# Nanobody design against a Deltaproteobacteria ester cyclase

The target is an ester cyclase from a Deltaproteobacteria bacterium. Its binding site combines helices and loops rich in methionine, leucine and isoleucine with a few polar and charged side chains.

Target sequence: MPADNKALVRRSIEFVNEHKRLPLELYAATYVYHLPSSSNVLDLARVIEIDAMFHAAFPDLHFTLEDIVAEGDKVAYRYTVRGTHMGDFMGLAATGKQILVTGTLTTRIADGKFQEDWENIDMLGLMQQLGVIPQLAQVAS

Starting nanobody sequence: EVQLVESGGGLVQAGESLRLSCAASGSIDNPFEVGWYRQPPGKQREGVAAIFGGSIINYAESVKGRFAISKANAKNTVYLQMNSLRPEDTAVYYCKVIVDFRVYWGQGTQVTVSS

Folding the sequences together gives this model.
Amino acid sequence: MPADNKALVRRSIEFVNEHKRLPLELYAATYVYHLPSSSNVLDLARVIEIDAMFHAAFPDLHFTLEDIVAEGDKVAYRYTVRGTHMGDFMGLAATGKQILVTGTLTTRIADGKFQEDWENIDMLGLMQQLGVIPQLAQVAS
Amino acid sequence: EVQLVESGGGLVQAGESLRLSCAASGSIDNPFEVGWYRQPPGKQREGVAAIFGGSIINYAESVKGRFAISKANAKNTVYLQMNSLRPEDTAVYYCKVIVDFRVYWGQGTQVTVSS
């Protein structure tokens, strides 16, 4: 049911915010994850590793659900994520800077479990806020 | 799994040019970052040039206009063209790739610029 699938997503977000880890019992053994820029599909073990990397780099990482829709076996949602850069992040030592970025995720749910995810997160904005990529030039006053 | 091997370093005089190459053993198609970093004697490793998301190029201020980064997808290779070299460019140069949220580093190649 679409309403049940939305509730599963909300429960997952609440769990991650509280426990700083994925609610693994909600994931299918055959779970796959699609990156927007990669031909590779990641399995659950890789996603667990990536999630751990983000939480180690941003111990206060917090997701806010902004909008959520469902149809059939899919749920799509927009989120905002914030945190403070307090650990190594893909080779960048802690900067102490705060981040606020947005993302979208579409998930396919079957048998009460996440089966397949497509996620886009504003990595450009993230790296700009951490000072790795120059921000757009300011308009001269 | 990706392994990176840098080549093209050496001893040169100020004003000369070098081209560094970084050959990858695994696919580096659609990486989040391909880049060149360097570690000068007695200093920490610092960014030199990087391509983010395949199209956004960033250079350290000290190398702008002198260095050029490029990627040859068909050869699975990242290049750094270094022109108008200066003694302060002396360092071990490292290739870095981020793909699928994993960070890969090469072993480094020494560049020494004498005055």

All structures and binding outcomes here are computational estimates, and none has been measured. Numbering runs sequentially along each chain, without an antibody numbering scheme. Mutations are always in the nanobody, and each mutant is compared with its parent, the best design up to that point.

## The CDR3 base and the CDR2 edge

Glutamine in place of Lys96 reduces predicted affinity. This CDR3 lysine hydrogen-bonds to the backbone of target Met90, whereas the shorter, uncharged glutamine finds no lasting partner. The nanobody shifts, losing its Asp100 hydrogen bonds to target Asn40 and Arg46 and its Arg102 salt bridge to target Glu49. The lysine appears to hold the loop in position.

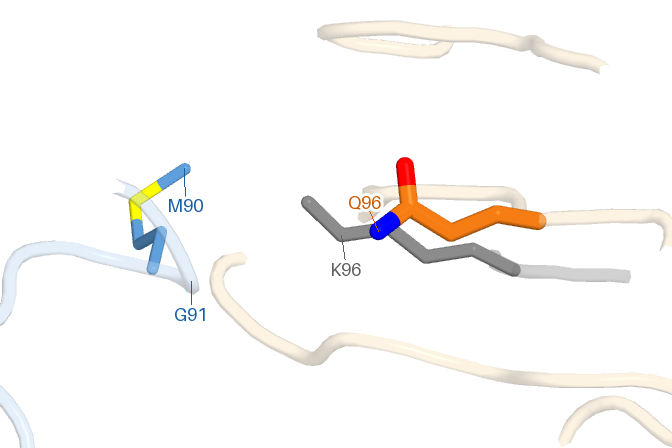
Glutamine in place of Lys96, with the old side chain gray, the new one orange, and target Met90 and Gly91 blue. Each close-up shows one of several predicted models, with close polar atoms joined by dashes; a bond that most other predictions lack is treated as absent in the text.

With methionine in place of Asn58 and glutamate in place of Val103, predicted affinity falls far below the parent's. Asn58 in CDR2 normally hydrogen-bonds to the backbone of target Val132 and rests on Pro134, while Val103 in CDR3 lies against target Met90. The mutant has no reliable binding model. A charge beside that methionine may be costly, but the two effects cannot be separated.

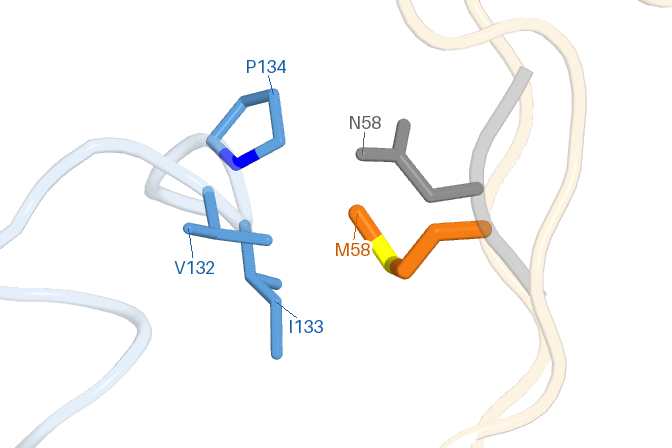
Methionine in place of Asn58, with target Val132, Ile133 and Pro134.

## CDR2 and the surface around target Met127

The computed verdict on tyrosine in place of Gly53 is improved binding. Glycine makes no persistent contact from this CDR2 position. The tyrosine reaches target Met123 and Leu124 and hydrogen-bonds to the latter's backbone, so it probably helps by covering unused hydrophobic surface. This mutant becomes the parent.

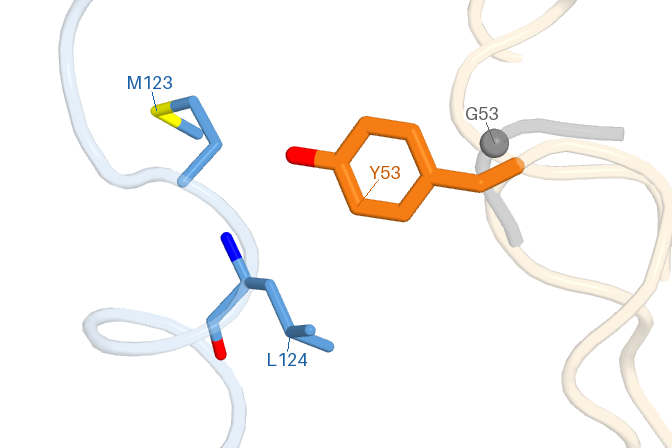
Tyrosine in place of Gly53, with target Met123 and Leu124.

Tryptophan in place of Phe52 is essentially neutral for predicted affinity. The larger ring keeps the contacts with target Val132 and Ile133 and extends to Met127. The extra contact brings no clear benefit, and the parent keeps Phe52.

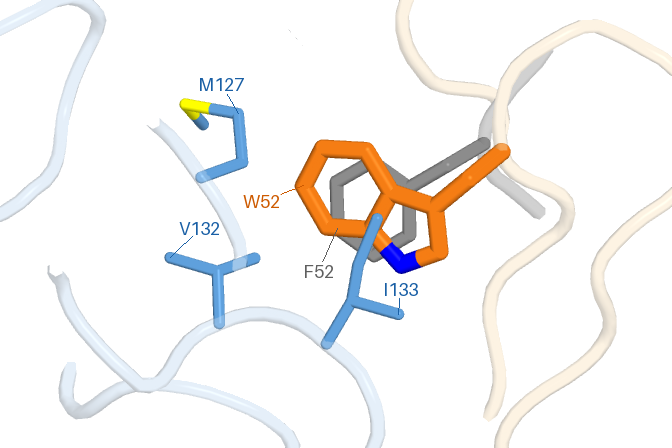
Tryptophan in place of Phe52, with target Met127, Val132 and Ile133.

Combining valine in place of Phe32, glutamate in place of Phe52 and isoleucine in place of Phe101 brings a steep predicted decline. In the parent, Phe32 in CDR1 covers target Met90, Met123 and Met127, and Phe52 covers Val132 and Ile133. Phe101 in CDR3 sits among target Leu35, Ile50, Met53, Phe54 and Met123. No dependable pose emerges, plausibly because so much nonpolar packing is removed at once.

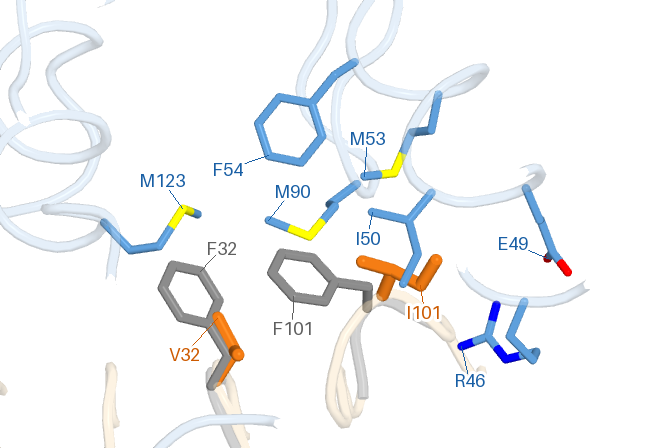
Isoleucine in place of Phe101 and valine in place of Phe32, laid onto the parent's pose, with target residues including Ile50, Phe54, Met90 and Met123.

The verdict on threonine in place of Asn58 is about the same predicted binding. Threonine stays against target Pro134 but gives up the hydrogen bond to Val132, which suggests that bond is dispensable. The parent is unchanged.

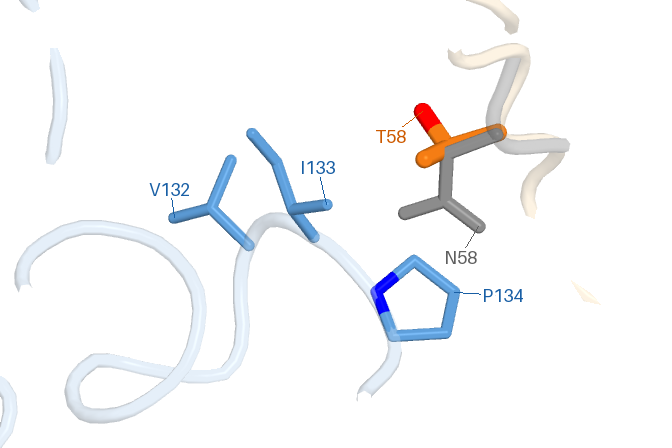
Threonine in place of Asn58, with target Val132, Ile133 and Pro134.

Aspartate in place of Phe32, together with tryptophan in place of Phe52, enhances predicted affinity. Asp32 has no stable target contact, but the three methionines Phe32 covered remain engaged: nanobody Trp52 reaches Met127, and Phe101 adds Met90 while keeping Met123. Nanobody Tyr53 loses its hydrogen bond to target Leu124.

Since the tryptophan alone is neutral, the gain depends on Asp32, at least in this pairing. Removing one ring may let the others settle better, though the contacts do not establish this. Both mutations carry forward.

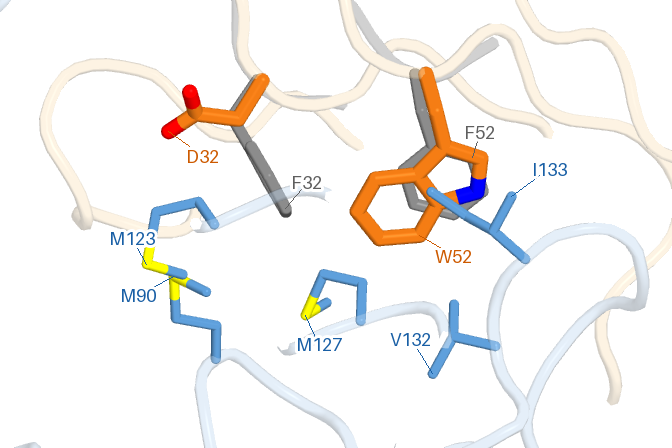
Tryptophan in place of Phe52 and aspartate in place of Phe32, with target Met90, Met123, Met127, Val132 and Ile133.

## CDR3 and the loop around target Ser38

Tryptophan in place of Asp100 marks a predicted decline from the parent. It preserves the contact with target Leu35 and the backbone hydrogen bond to Arg46, and adds Pro36, but loses the hydrogen bond to Ser38. Nanobody Asn30 also stops packing against target Ser37, and Phe101 leaves Leu35. The bulky ring seems to disturb its neighbors where a small polar group fits.

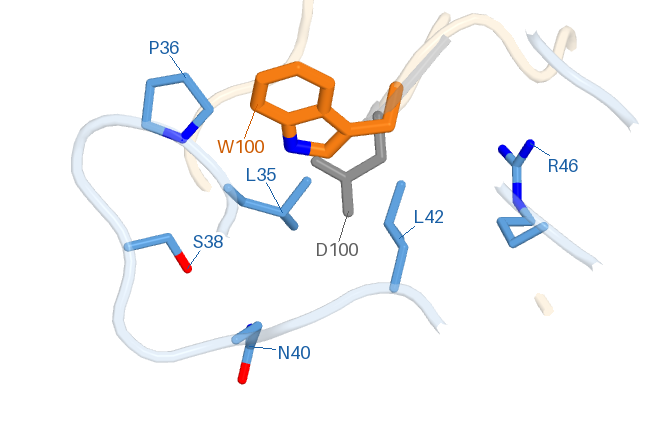
Tryptophan in place of Asp100, with target Leu35, Pro36, Ser38 and Arg46.

## The hydrophobic face across the CDRs

The computed verdict on arginine in place of Tyr53 is greatly reduced binding. Tyrosine now covers target Met123, Leu124, Met127 and Ile133, but arginine only grazes Pro36 and Ser37. The nanobody moves, bringing Trp52 off target Val132 and onto Met123 and Leu124, and breaking the hydrogen bonds from its Asn58 and Lys96. The nonpolar patch probably offers the charge no partner.

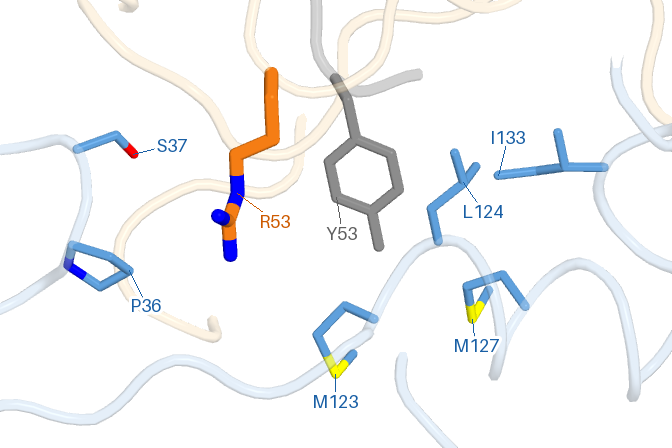
Arginine in place of Tyr53, with target Pro36, Ser37, Met123, Leu124, Met127 and Ile133.

Tyrosine in place of Ile56, leucine in place of Asn58 and valine in place of Phe101 together reduce predicted affinity sharply. The parent's Ile56 in CDR2 lies against target Leu124 and Ile133, its Asn58 bonds to Val132, and its Phe101 fills the pocket around Ile50 and Phe54. The mutant cannot be placed with confidence. Valine may underfill that pocket, although either CDR2 mutation could contribute.

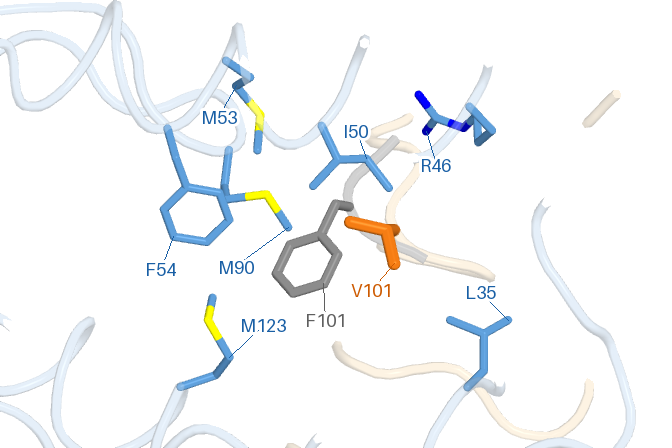
Valine in place of Phe101, with target residues including Leu35, Ile50, Met53 and Phe54.

Threonine in place of Asn58 with isoleucine in place of Val99 shows no real predicted departure from the parent. Thr58 only skims target Val132, Ile133 and Pro134. In CDR3, Val99 just brushes target Arg46, and isoleucine makes no regular contact. Both positions look peripheral, and neither mutation is kept.

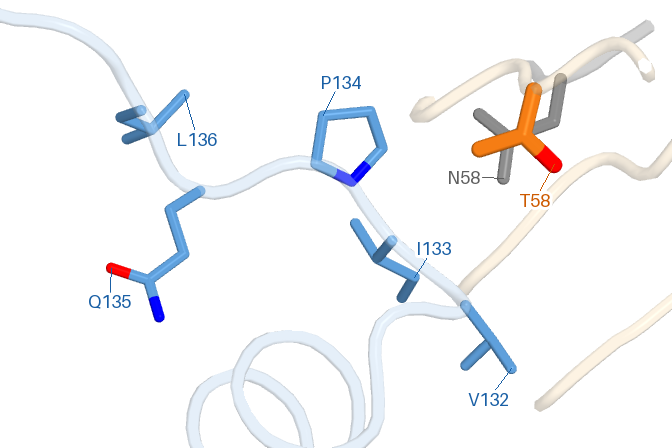
Threonine in place of Asn58, with target Val132 through Leu136.

The verdict on alanine in place of Pro31, phenylalanine in place of Tyr53 and threonine in place of Asn58 is improved predicted binding. Phe53 covers the same four target residues as tyrosine, without a hydroxyl that had already lost its hydrogen bond. Position 31 in CDR1 makes no sustained contact either way, and Thr58 again trades a hydrogen bond for a light touch. Shedding the hydroxyl or relaxing CDR1 could help, but the contacts do not explain the gain. All three mutations enter the parent.

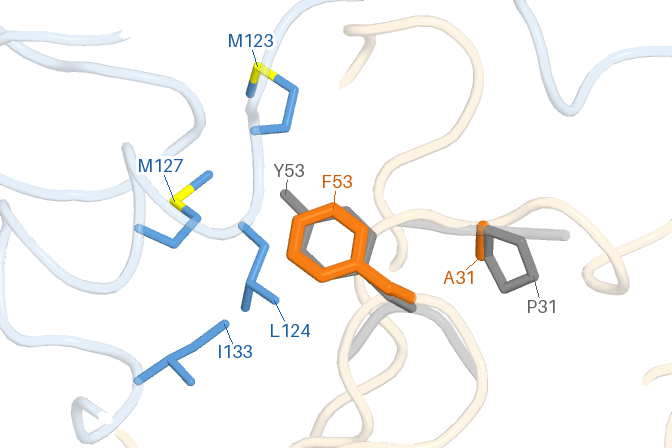
Phenylalanine in place of Tyr53 and alanine in place of Pro31, with target Met123, Leu124, Met127 and Ile133.

Histidine in place of Phe53 with valine in place of Ile98 greatly reduces predicted affinity. Histidine leaves the hydrophobic patch for a faint contact with target Ser37, and the shorter valine in CDR3 scarcely reaches target Met90, which isoleucine covers. The pose changes, and nanobody Phe101 loses target Met123. A polar ring may suit the patch poorly, but both mutations remove packing.

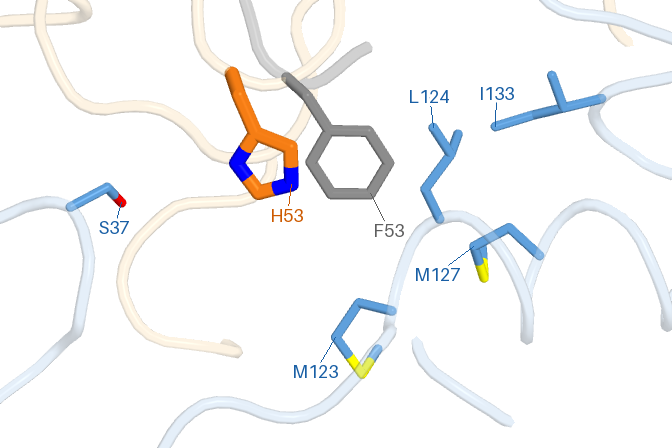
Histidine in place of Phe53, with target Ser37, Met123, Leu124, Met127 and Ile133.

Methionine in place of Ile56, serine in place of Thr58 and isoleucine in place of Phe101 give a predicted decline from the parent. Met56 retains target Leu124, and Ser58 restores the hydrogen bond to Val132. Ile101 keeps target Leu35, Ile50 and Met90 and gains a backbone hydrogen bond to Arg46, but misses Met53, Phe54 and Met123. Nanobody Phe53 also loses target Met127. The added hydrogen bonds apparently do not offset the lost packing.

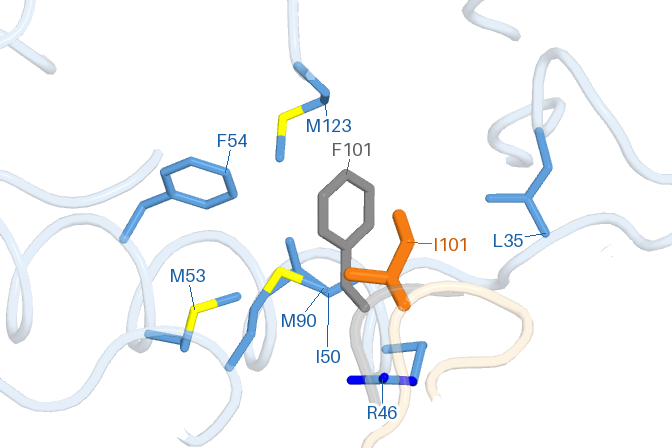
Isoleucine in place of Phe101, with target residues including Arg46, Ile50, Met53, Phe54 and Met123.

The computed verdict on valine in place of Phe53 with serine in place of Thr58 is much weaker binding. Valine holds none of the ring's contacts, while Ser58 rests on target Pro134. The nanobody shifts, and its Phe101 loses target Met90. Valine is probably too short to span the patch, though it is not tested alone.

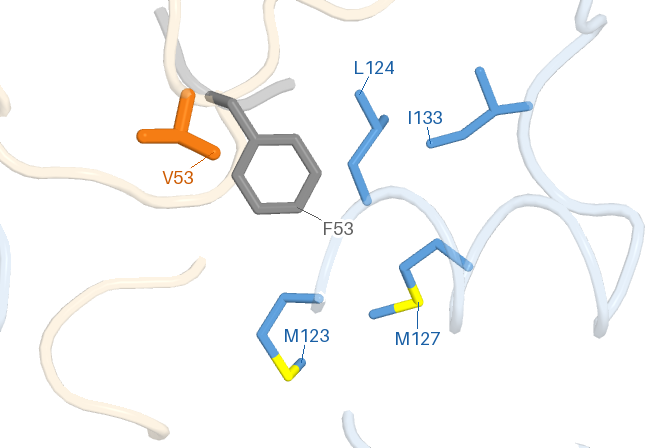
Valine in place of Phe53, with target Met123, Leu124, Met127 and Ile133.

## What the target wants from a binder

The best design carries Ala31, Asp32, Trp52, Phe53 and Thr58. It has a confidently modelled interface and is predicted to bind far better than the starting nanobody.

Final nanobody sequence: EVQLVESGGGLVQAGESLRLSCAASGSIDNADEVGWYRQPPGKQREGVAAIWFGSIITYAESVKGRFAISKANAKNTVYLQMNSLRPEDTAVYYCKVIVDFRVYWGQGTQVTVSS

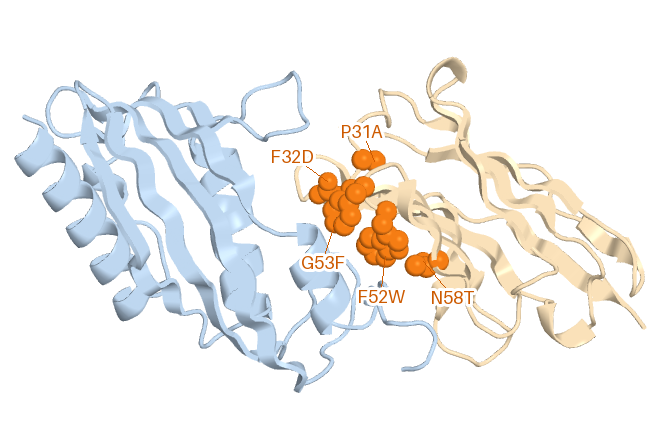
The final complex, with the target pale blue, the nanobody pale orange, and side chains that differ from the start as orange spheres.

The predictions favor large aromatic side chains at three nanobody positions. Phenylalanine or tyrosine at 53 covers target Met123, Leu124, Met127 and Ile133, with Trp52 alongside on Met127, Val132 and Ile133. Phe101 fills the pocket formed by target Leu35, Ile50, Met53, Phe54, Met90 and Met123, although it is only ever replaced alongside other mutations. With Trp52 present, aspartate is favored over another ring at 32.

Around this core, the predictions favor Lys96 for the backbone of target Met90 and a small polar Asp100 near target Ser38. The best design also keeps nonpolar Ile56, Ile98 and Val103, the Asn30 hydrogen bond to target Ser37, and the Arg102 salt bridge to target Glu49, none of them tested alone. Position 58 accepts asparagine or threonine.

The predictions argue against charged, histidine or short side chains at 53, smaller aliphatic ones at 101, glutamine at 96 and tryptophan at 100.